The target was a PqqD family protein: MTSYRIGPDVAWHRSDDDVAERIAVLDLAEIGAVPFVLEGSAAAIWIAVDEHGSDGADGVLTAVAERFGLEAAEVRDDVRAFLAELVERRLIESSAGPL

The starting antibody Fv, with heavy and light chains each numbered sequentially: VH: QVQLVQSGAEVKKPGSSVKVSCKASGGTLEEYYVGWVRQAPGQGLEWVGSVYPFFEATNYARKFQGRVTITADKSSNIAYMELTSLRFEDTAVYYCARSAEFDPYEEGGGRHLNMDVWGQGTTVTVSS VL: QSALTQPPSASGSPGQSVTISCTGTYNDNINIDYVSWYQQHAGKVPKLMIFEASRRPSGVPDRFSGSKSGNTASLTVSGLQAEDEADYYCSSVDRSINEFVFGGGTKLTVL

Predicted structure:
């Protein structure tokens, strides 16, 4: 089973906006870099990685589905695709253990 | 116009600590990189470290890792650099400097590696 | 030694052009696209003259220009004036250690 965590060289901040949640993400491995901004489902997935990533892709998926009032099957492909993208960009890390 | 005003000169003994302040006047520090650069007598510029106050994130030169702490108080617009276990070779002028502004929630291009506003410098003398 | 190498000195007569080089000392560790240049008069604070290799801040005369080629950035001061006599530092990022770095500085003398 694969677990996820936010990368050790990543700083991030949730907006205080009570209407829409946004996440500013800074890659500290590139000193002087401009932040990325995540919104909508991307922000929800990021938060789910922070809170539930140790429970693997299924933990993240469950948290995202609950947040939107959907079944896990309805969001599975989108959540898994975005997790893979975040790993590819080295913003989150995946590992094959320990579970 | 924005100015960075630093705390006054310090004379310290080896093994002690110094904490230098840097206050933004006429502007804010929150959405900038704030860097600390030192210059020993007759020597060139040397980067010590930086803070990104919005994220409370820091980077330190490896040479100073373990001895330097850089912080920022966003509400007061003051950045601080503390250097501990002072040595004679830490005698230098310490500058704070600010990069160009950006909005952390609006994407911009490039990287902010330029220091366009500099403080007046704080002389730290380490002598016994 | 710094990851950025500059000549220790440069000189020119009034009205001439002088070029100061800034070269990555070790292979491809330096991000040359983000070179900045700082001017420092004796006893004064540094002043940003060029950033992003070739961009000039507002208020800097256009006789100061920057360029890059390969692993080298260059600062050119054309129409040299007496007040251009100063130390000049380049800076960038050393990617291998993720640090801001300065070159050793170049003392520019106006003859």
């Amino acid at each position: 089973m694969t677990s996820y965590r936010i990368g050790p060289d990543v700083a991030w901040h949730r907006s205080d906006d009570d209407v829409a949640e946004r996440i500013a993400v800074l890659d500290l491995a590139e000193i002087g870099a401009v932040p990325f901004v995540l919104e909508g489902s991307a922000a929800a997935i990021w938060i789910a990685v922070d809170e539930h990533g140790s429970d693997g892709a299924d933990g993240v998926l469950t948290a995202v589905a609950e947040r939107f009032g959907l079944e896990a099957a309805e969001v599975r492909d989108d959540v898994r695709a975005f997790l893979a993208e975040l790993v590819e960009r080295r913003l989150i890390e995946s590992s094959a253990g320990p579970l | 116009q924005v100015q960075l005003v630093q705390s006054g000169a310090e004379v310290k003994k080896p093994g002690s600590s110094v904490k230098v302040s840097c206050k933004a006047s006429g502007g804010t520090l929150e959405e900038y990189y704030v860097g600390w650069v030192r210059q020993a007598p007759g020597q060139g510029l040397e980067w010590v470290g930086s803070v990104y106050p919005f994220f409370e994130a820091t980077n330190y030169a490896r040479k100073f890792q373990g001895r330097v702490t850089i912080t920022a108080d966003k509400s007061s617009n003051i950045a601080y650099m503390e250097l501990t276990s002072l040595r004679f070779e830490d005698t230098a002028v310490y500058y704070c400097a600010r990069s160009a502004e950006f909005d952390p929630y609006e994407e911009g291009g490039g990287r902010h590696l330029n220091m366009d506003v500099w403080g007046q410098g704080t002389t730290v003398t380490v002598s016994s | 030694q710094s990851a950025l190498t500059q000549p220790p000195s440069a000189s020119g007569s009034p009205g001439q052009s002088v070029t100061i080089s800034c070269t990555g000392t070790y292979n491809d560790n330096i991000n040359i696209d983000y070179v900045s240049w700082y001017q420092q008069h004796a006893g004064k604070v540094p002043k940003l003259m060029i950033f992003e290799a070739s961009r000039r801040p507002s208020g800097v005369p256009d006789r100061f220009s920057g360029s890059k080629s390969g692993n080298t950035a260059s600062l050119t001061v054309s129409g040299l004036q007496a007040e251009d006599e100063a130390d000049y530092y380049c800076s960038s990022v050393d990617r291998s250690i993720n640090e801001f770095v300065f070159g050793g500085g170049t003392k520019l003398t106006v003859l």

Every structure and binding outcome here was computed, not measured.

## Candidate 1

With heavy p.Tyr52His and p.Ala57Val, the binder was predicted to hold the target less firmly. Heavy Tyr52 had rested against target Leu26, and heavy Ala57 against target Leu28. A smaller, more polar ring may have covered leucine poorly, or valine may have crowded its neighbour, but no reliable pose emerged to tell us. The starting sequence remained the best design so far.

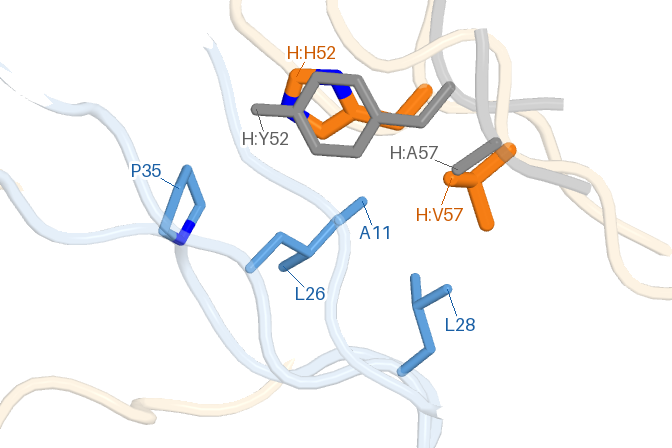
Heavy p.Tyr52His and p.Ala57Val near target Leu26 and Leu28, with old side chains gray, new ones orange and target residues blue. The close-ups each come from a single predicted structure, whose polar contacts are dashed; the description keeps to bonds found in a majority of the models.

## Candidate 2

My guess from the prediction was that heavy p.Gly110Tyr with light p.Glu99Ile greatly weakened binding. The original residues had only grazed target Val34 and Ile31, respectively, and the candidate could not be placed confidently, so contacts explained little. Perhaps the heavy loop needed glycine's flexibility.

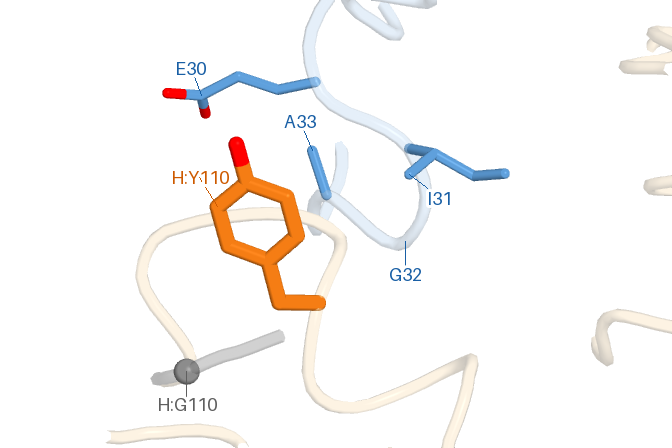
Heavy p.Gly110Tyr, overlaid on the earlier pose, near target Ile31 and Gly32.

## Candidate 3

In the presence of heavy p.Phe55Thr and p.Leu113Tyr, predicted binding appeared sharply diminished. Think about what heavy Phe55 had covered: target Ala11, Trp12, Ala24, Leu26 and Pro35, a largely nonpolar patch. Threonine was probably too small to replace it. Heavy Leu113 had only brushed target Gly32, though with the new pose uncertain, tyrosine's bulk could also have contributed.

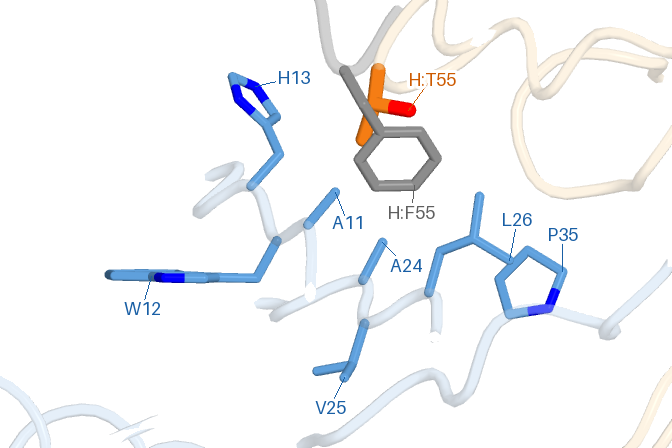
Heavy p.Phe55Thr among target Ala11, Trp12, Ala24, Leu26 and Pro35.

## Candidate 4

Honestly, the heavy p.Ala57Met and p.Glu107Ile mutant looked like a step backward in the modelling. Alanine had touched target Leu28, while the glutamate had no steady partner. No convincing pose resulted, so limited room at heavy position 57 was only a suspicion.

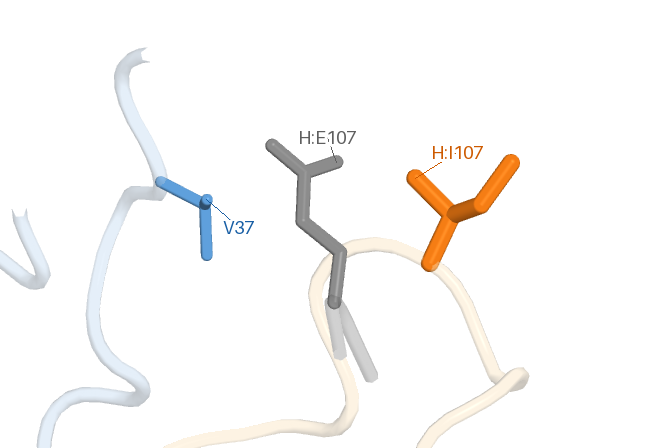
Heavy p.Glu107Ile, overlaid on the earlier pose, near target Val37.

## Candidate 5

For heavy p.Phe54His and p.Tyr105Arg, the computed effect was unfavorable for binding. Heavy Phe54 had leaned on target His13. Heavy Tyr105 had hydrogen-bonded to that histidine and to the backbone of target His13 and Ser15, while lying against target Ser15, Arg22 and Ala24. Bringing two arginines together might have caused repulsion, but the new arrangement was unresolved.

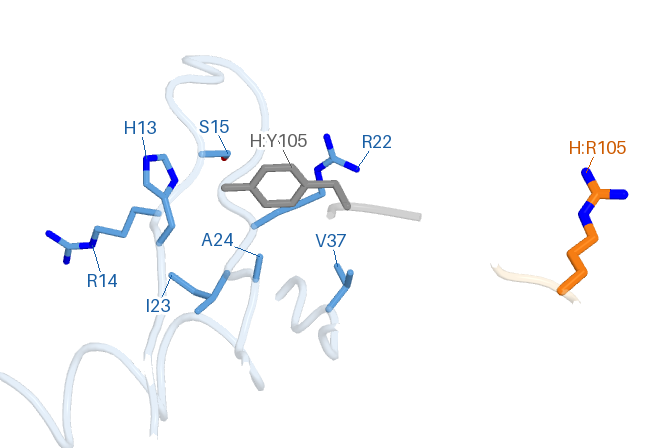
Heavy p.Tyr105Arg, overlaid on the earlier pose, near target His13, Ser15 and Arg22.

## Candidate 6

Heavy p.Phe54Gln with p.Ala57Met came out as strongly affinity-reducing in the prediction. These positions had met target His13 and Leu28, and the candidate had no dependable pose. Trading a flat ring for a flexible amide could have cost packing, although methionine's share could not be separated.

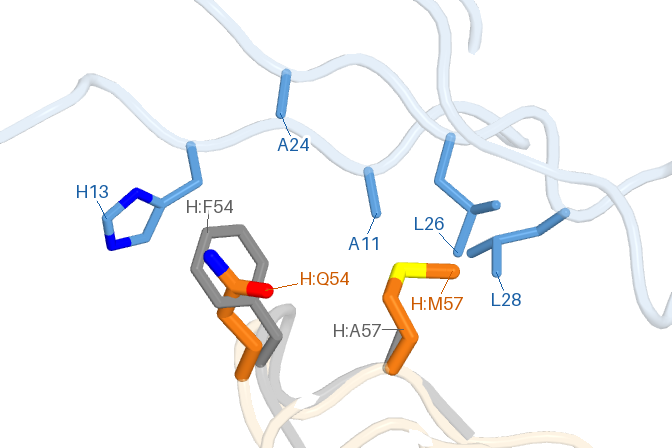
Heavy p.Phe54Gln and p.Ala57Met, overlaid on the earlier pose, near target His13 and Leu28.

## Candidate 7

With light p.Asn98Pro and p.Phe100Leu, the modelled binder held the target less firmly. Light Asn98 had hydrogen-bonded to the backbone of target Leu28 and Ile31, while light Phe100 pressed against Ile31. Proline cannot donate a hydrogen bond, and leucine offers less surface than phenylalanine. Either could have mattered, and the pose was too uncertain to decide.

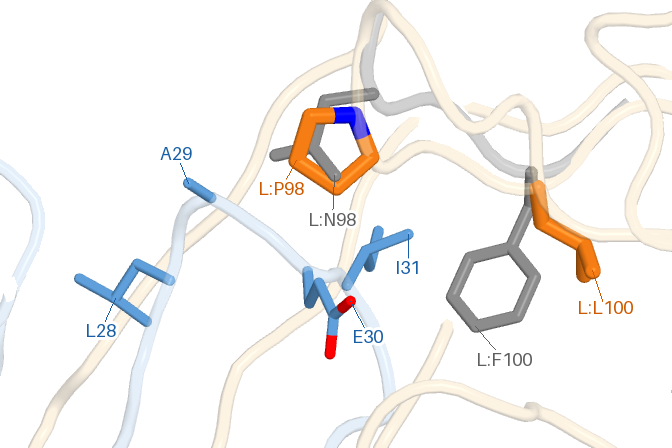
Light p.Asn98Pro and p.Phe100Leu, overlaid on the earlier pose, near target Leu28 and Ile31.

## Candidate 8

My reading of the computation was that heavy p.Tyr52Lys with p.Leu113Phe weakened binding severely. Lysine put a charge where tyrosine had covered the greasy target Leu26, and phenylalanine added bulk where leucine had skimmed target Gly32. Both were plausible liabilities, with no trustworthy structure to confirm them.

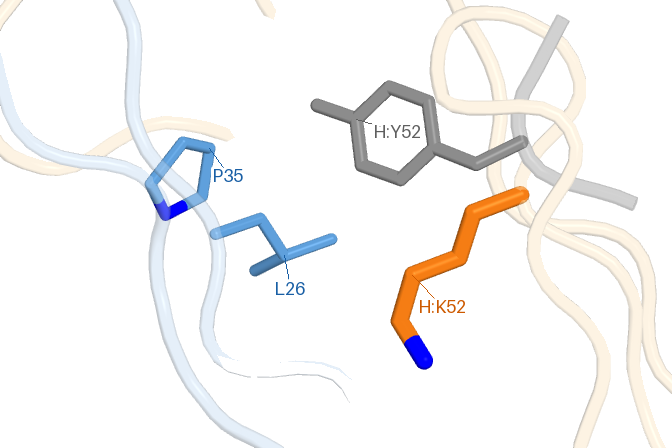
Heavy p.Tyr52Lys near target Leu26 and Pro35.

## Candidate 9

In the presence of heavy p.Phe55Val and p.Ala57Trp, modelled binding appeared diminished. Valine was still nonpolar but probably could not span the patch from target Trp12 to Pro35, and tryptophan may have been too large beside target Leu28. The candidate's placement remained unclear.

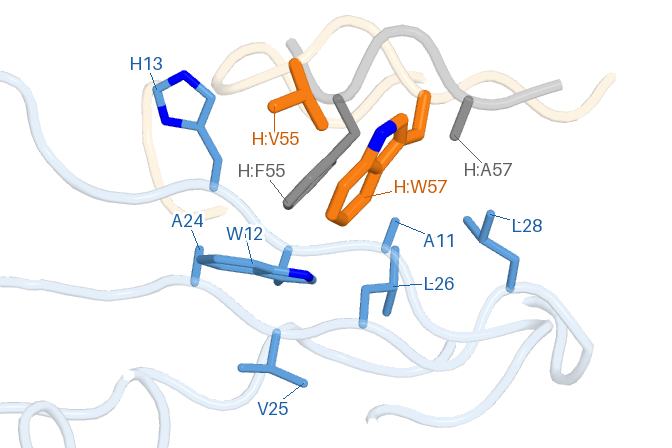
Heavy p.Phe55Val and p.Ala57Trp near target Trp12, Leu26 and Leu28.

## Candidate 10

Frankly, the mutant carrying heavy p.Phe55Trp and light p.Asn98Leu looked like a large step backward in the prediction. The bigger ring may have fitted phenylalanine's patch badly, while leucine lacked the amide that had bonded to the target's backbone. No credible pose distinguished these explanations. None of the substitutions up to here was kept.

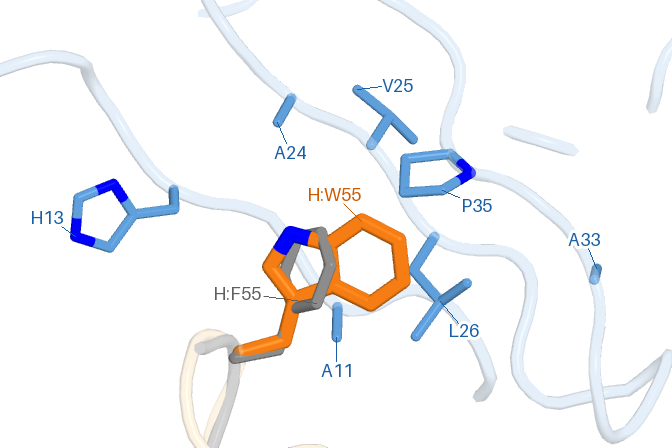
Heavy p.Phe55Trp, overlaid on the earlier pose, near target Ala24, Leu26 and Pro35.

## Candidate 11

For heavy p.Asn59Trp and p.Gly109Pro, the predicted effect was highly favorable for binding. Asparagine had touched only target Ile31, whereas tryptophan reached Leu28 as well. A broad ring bridging exposed hydrophobic side chains made chemical sense.

Proline made no steady contact where glycine had grazed target Val34, but it might have stiffened its loop, so I could not credit tryptophan alone. Elsewhere, heavy Phe55 picked up target Val25, and heavy Phe102 let go of target Pro35. With both substitutions, this became the best design so far.

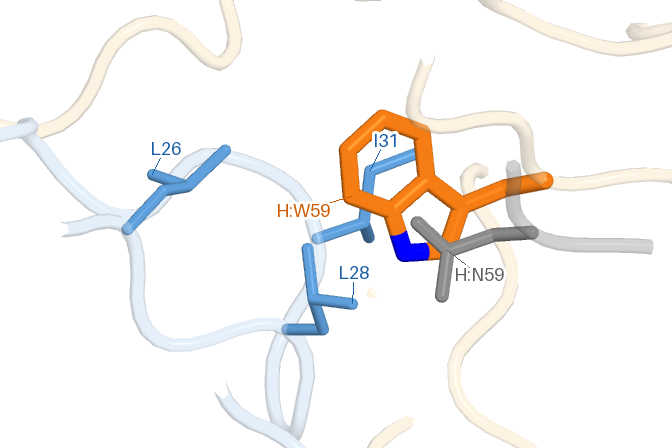
Heavy p.Asn59Trp near target Leu26, Leu28 and Ile31.

## Candidate 12

My guess from the modelling was that heavy p.Phe55Tyr with p.Trp59Ile greatly weakened binding relative to candidate 11. Tyrosine brought a hydroxyl to a mostly nonpolar patch, and isoleucine removed the ring spanning target Leu28 and Ile31. Without a reliable pose, both remained suspects, and neither was kept.

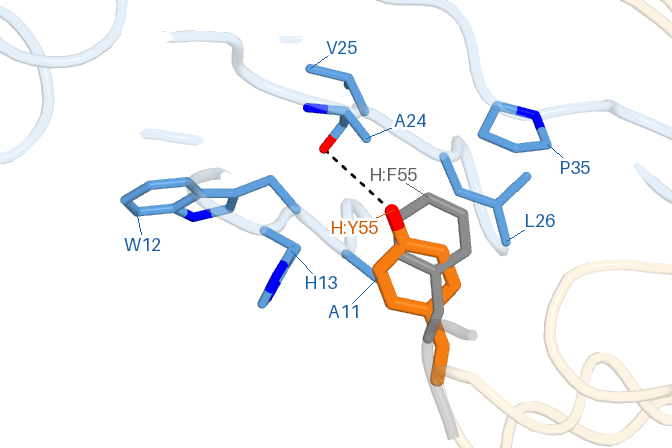
Heavy p.Phe55Tyr among target Trp12, Ala24, Val25 and Leu26.

## Candidate 13

In the presence of heavy p.Leu113Val and light p.Val93Thr, predicted binding appeared enhanced. Each position kept its partner, target Gly32 and Ile31 respectively, while light Asn98 shifted a contact from target Glu30 to Ala29. The shorter valine may have fitted more comfortably, but the contacts did not really explain the gain. Both substitutions joined the best design so far.

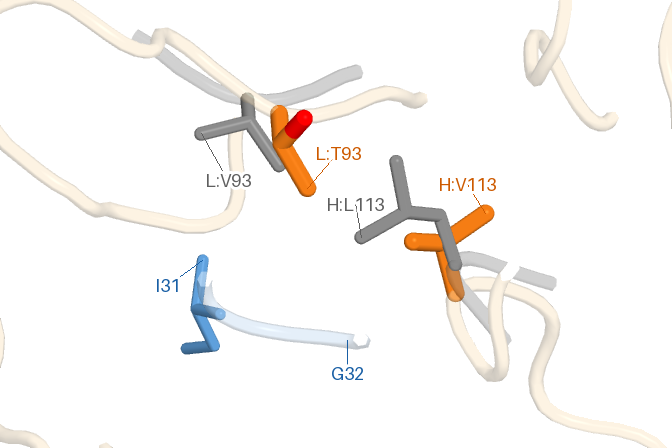
Heavy p.Leu113Val and light p.Val93Thr near target Ile31 and Gly32.

## Candidate 14

Honestly, the heavy p.Phe54Tyr and light p.Asn98Asp mutant looked like a computed step backward from candidate 13. Tyrosine stayed against target His13 and added a hydrogen bond through its own backbone. Aspartate, however, lost asparagine's bonds to the backbone of target Leu28 and Ile31, plausibly because its charged side chain could not act as a donor. Heavy Trp59 also lost target Leu28. New contacts from heavy Pro104 and Tyr105 to target Val37 and Glu39, respectively, apparently did not compensate, and the pair was dropped.

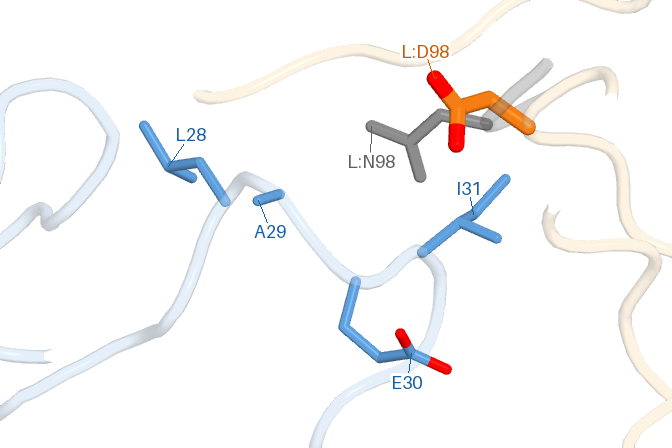
Light p.Asn98Asp near target Leu28, Ala29 and Ile31.

## Candidate 15

For heavy p.Phe54Ile and light p.Asn98Gln, the predicted effect was roughly neutral for binding. Isoleucine still met target His13. Glutamine, another amide, kept the bond to target Ile31's backbone but not Leu28's. Heavy Tyr33 lost target Gly32 and Ala33, and heavy Trp59 lost its hydrogen bond to target Leu28, perhaps offset by gains around target Val37 and Glu39. Candidate 13 stayed in place.

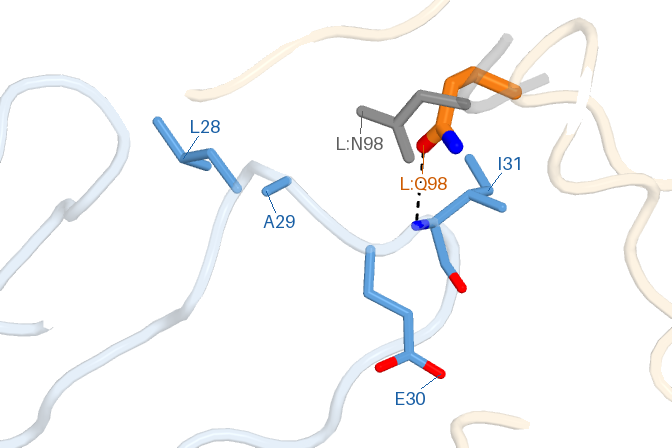
Light p.Asn98Gln near target Leu28, Ala29 and Ile31.

## Candidate 16

With heavy p.Pro109Ser and p.His112Ser, the binder was expected to hold the target about as firmly. Heavy Ser109 brushed target Val34, where proline had no steady contact. Heavy His112 had skimmed target Gly32 and Val34, and its replacement formed a backbone-to-backbone hydrogen bond with Gly32. Heavy Tyr105 also gained a bond to target His13. Such bonds may merely have replaced bonds to water, and neither substitution was kept.

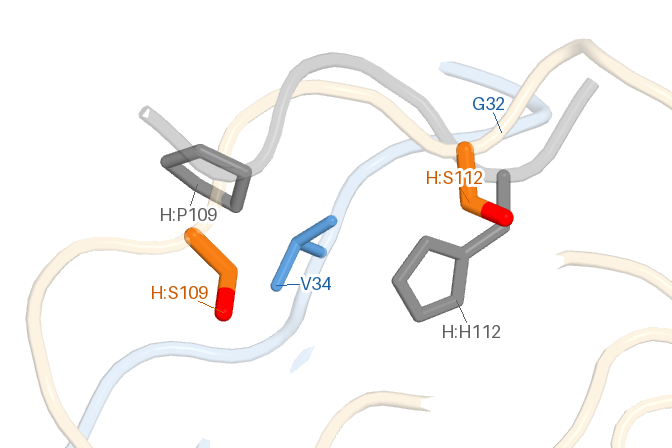
Heavy p.Pro109Ser and p.His112Ser near target Gly32 and Val34.

## What the predictions favored

The overall best was candidate 13, carrying heavy p.Asn59Trp, p.Gly109Pro and p.Leu113Val with light p.Val93Thr: VH: QVQLVQSGAEVKKPGSSVKVSCKASGGTLEEYYVGWVRQAPGQGLEWVGSVYPFFEATWYARKFQGRVTITADKSSNIAYMELTSLRFEDTAVYYCARSAEFDPYEEGPGRHVNMDVWGQGTTVTVSS VL: QSALTQPPSASGSPGQSVTISCTGTYNDNINIDYVSWYQQHAGKVPKLMIFEASRRPSGVPDRFSGSKSGNTASLTVSGLQAEDEADYYCSSTDRSINEFVFGGGTKLTVL

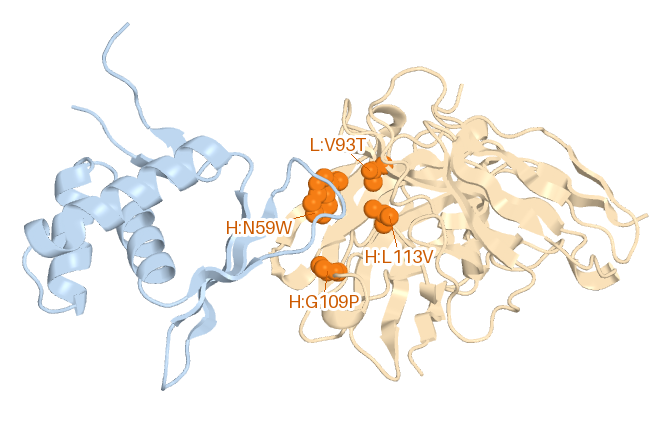
The whole final complex, with the target pale blue, the binder pale orange and side chains differing from the start as orange spheres.

This design was predicted to bind far better than the start, with moderate confidence in its interface. Remember that substitutions always came in pairs, so preferences at single positions are inferences.

So what did this target want? At its loop, the predictions favored surrounding target Ile31 with heavy Trp47 and Trp59 and light Thr93 and Phe100, with Trp59 also reaching target Leu26 and Leu28. They favored hydrogen-bond donors for that loop's backbone, from heavy Tyr33 and an amide at light position 98, and a compact side chain at heavy position 113 against target Gly32.

Across the target's strands, they favored heavy Phe55 on the nonpolar patch, heavy Tyr52 over target Leu26 and Pro35, and a nonpolar residue at heavy position 54 beside target His13.

They argued against replacing heavy Phe55 or Tyr52, enlarging heavy Ala57, putting an aromatic ring at heavy position 113, or removing the amide at light position 98.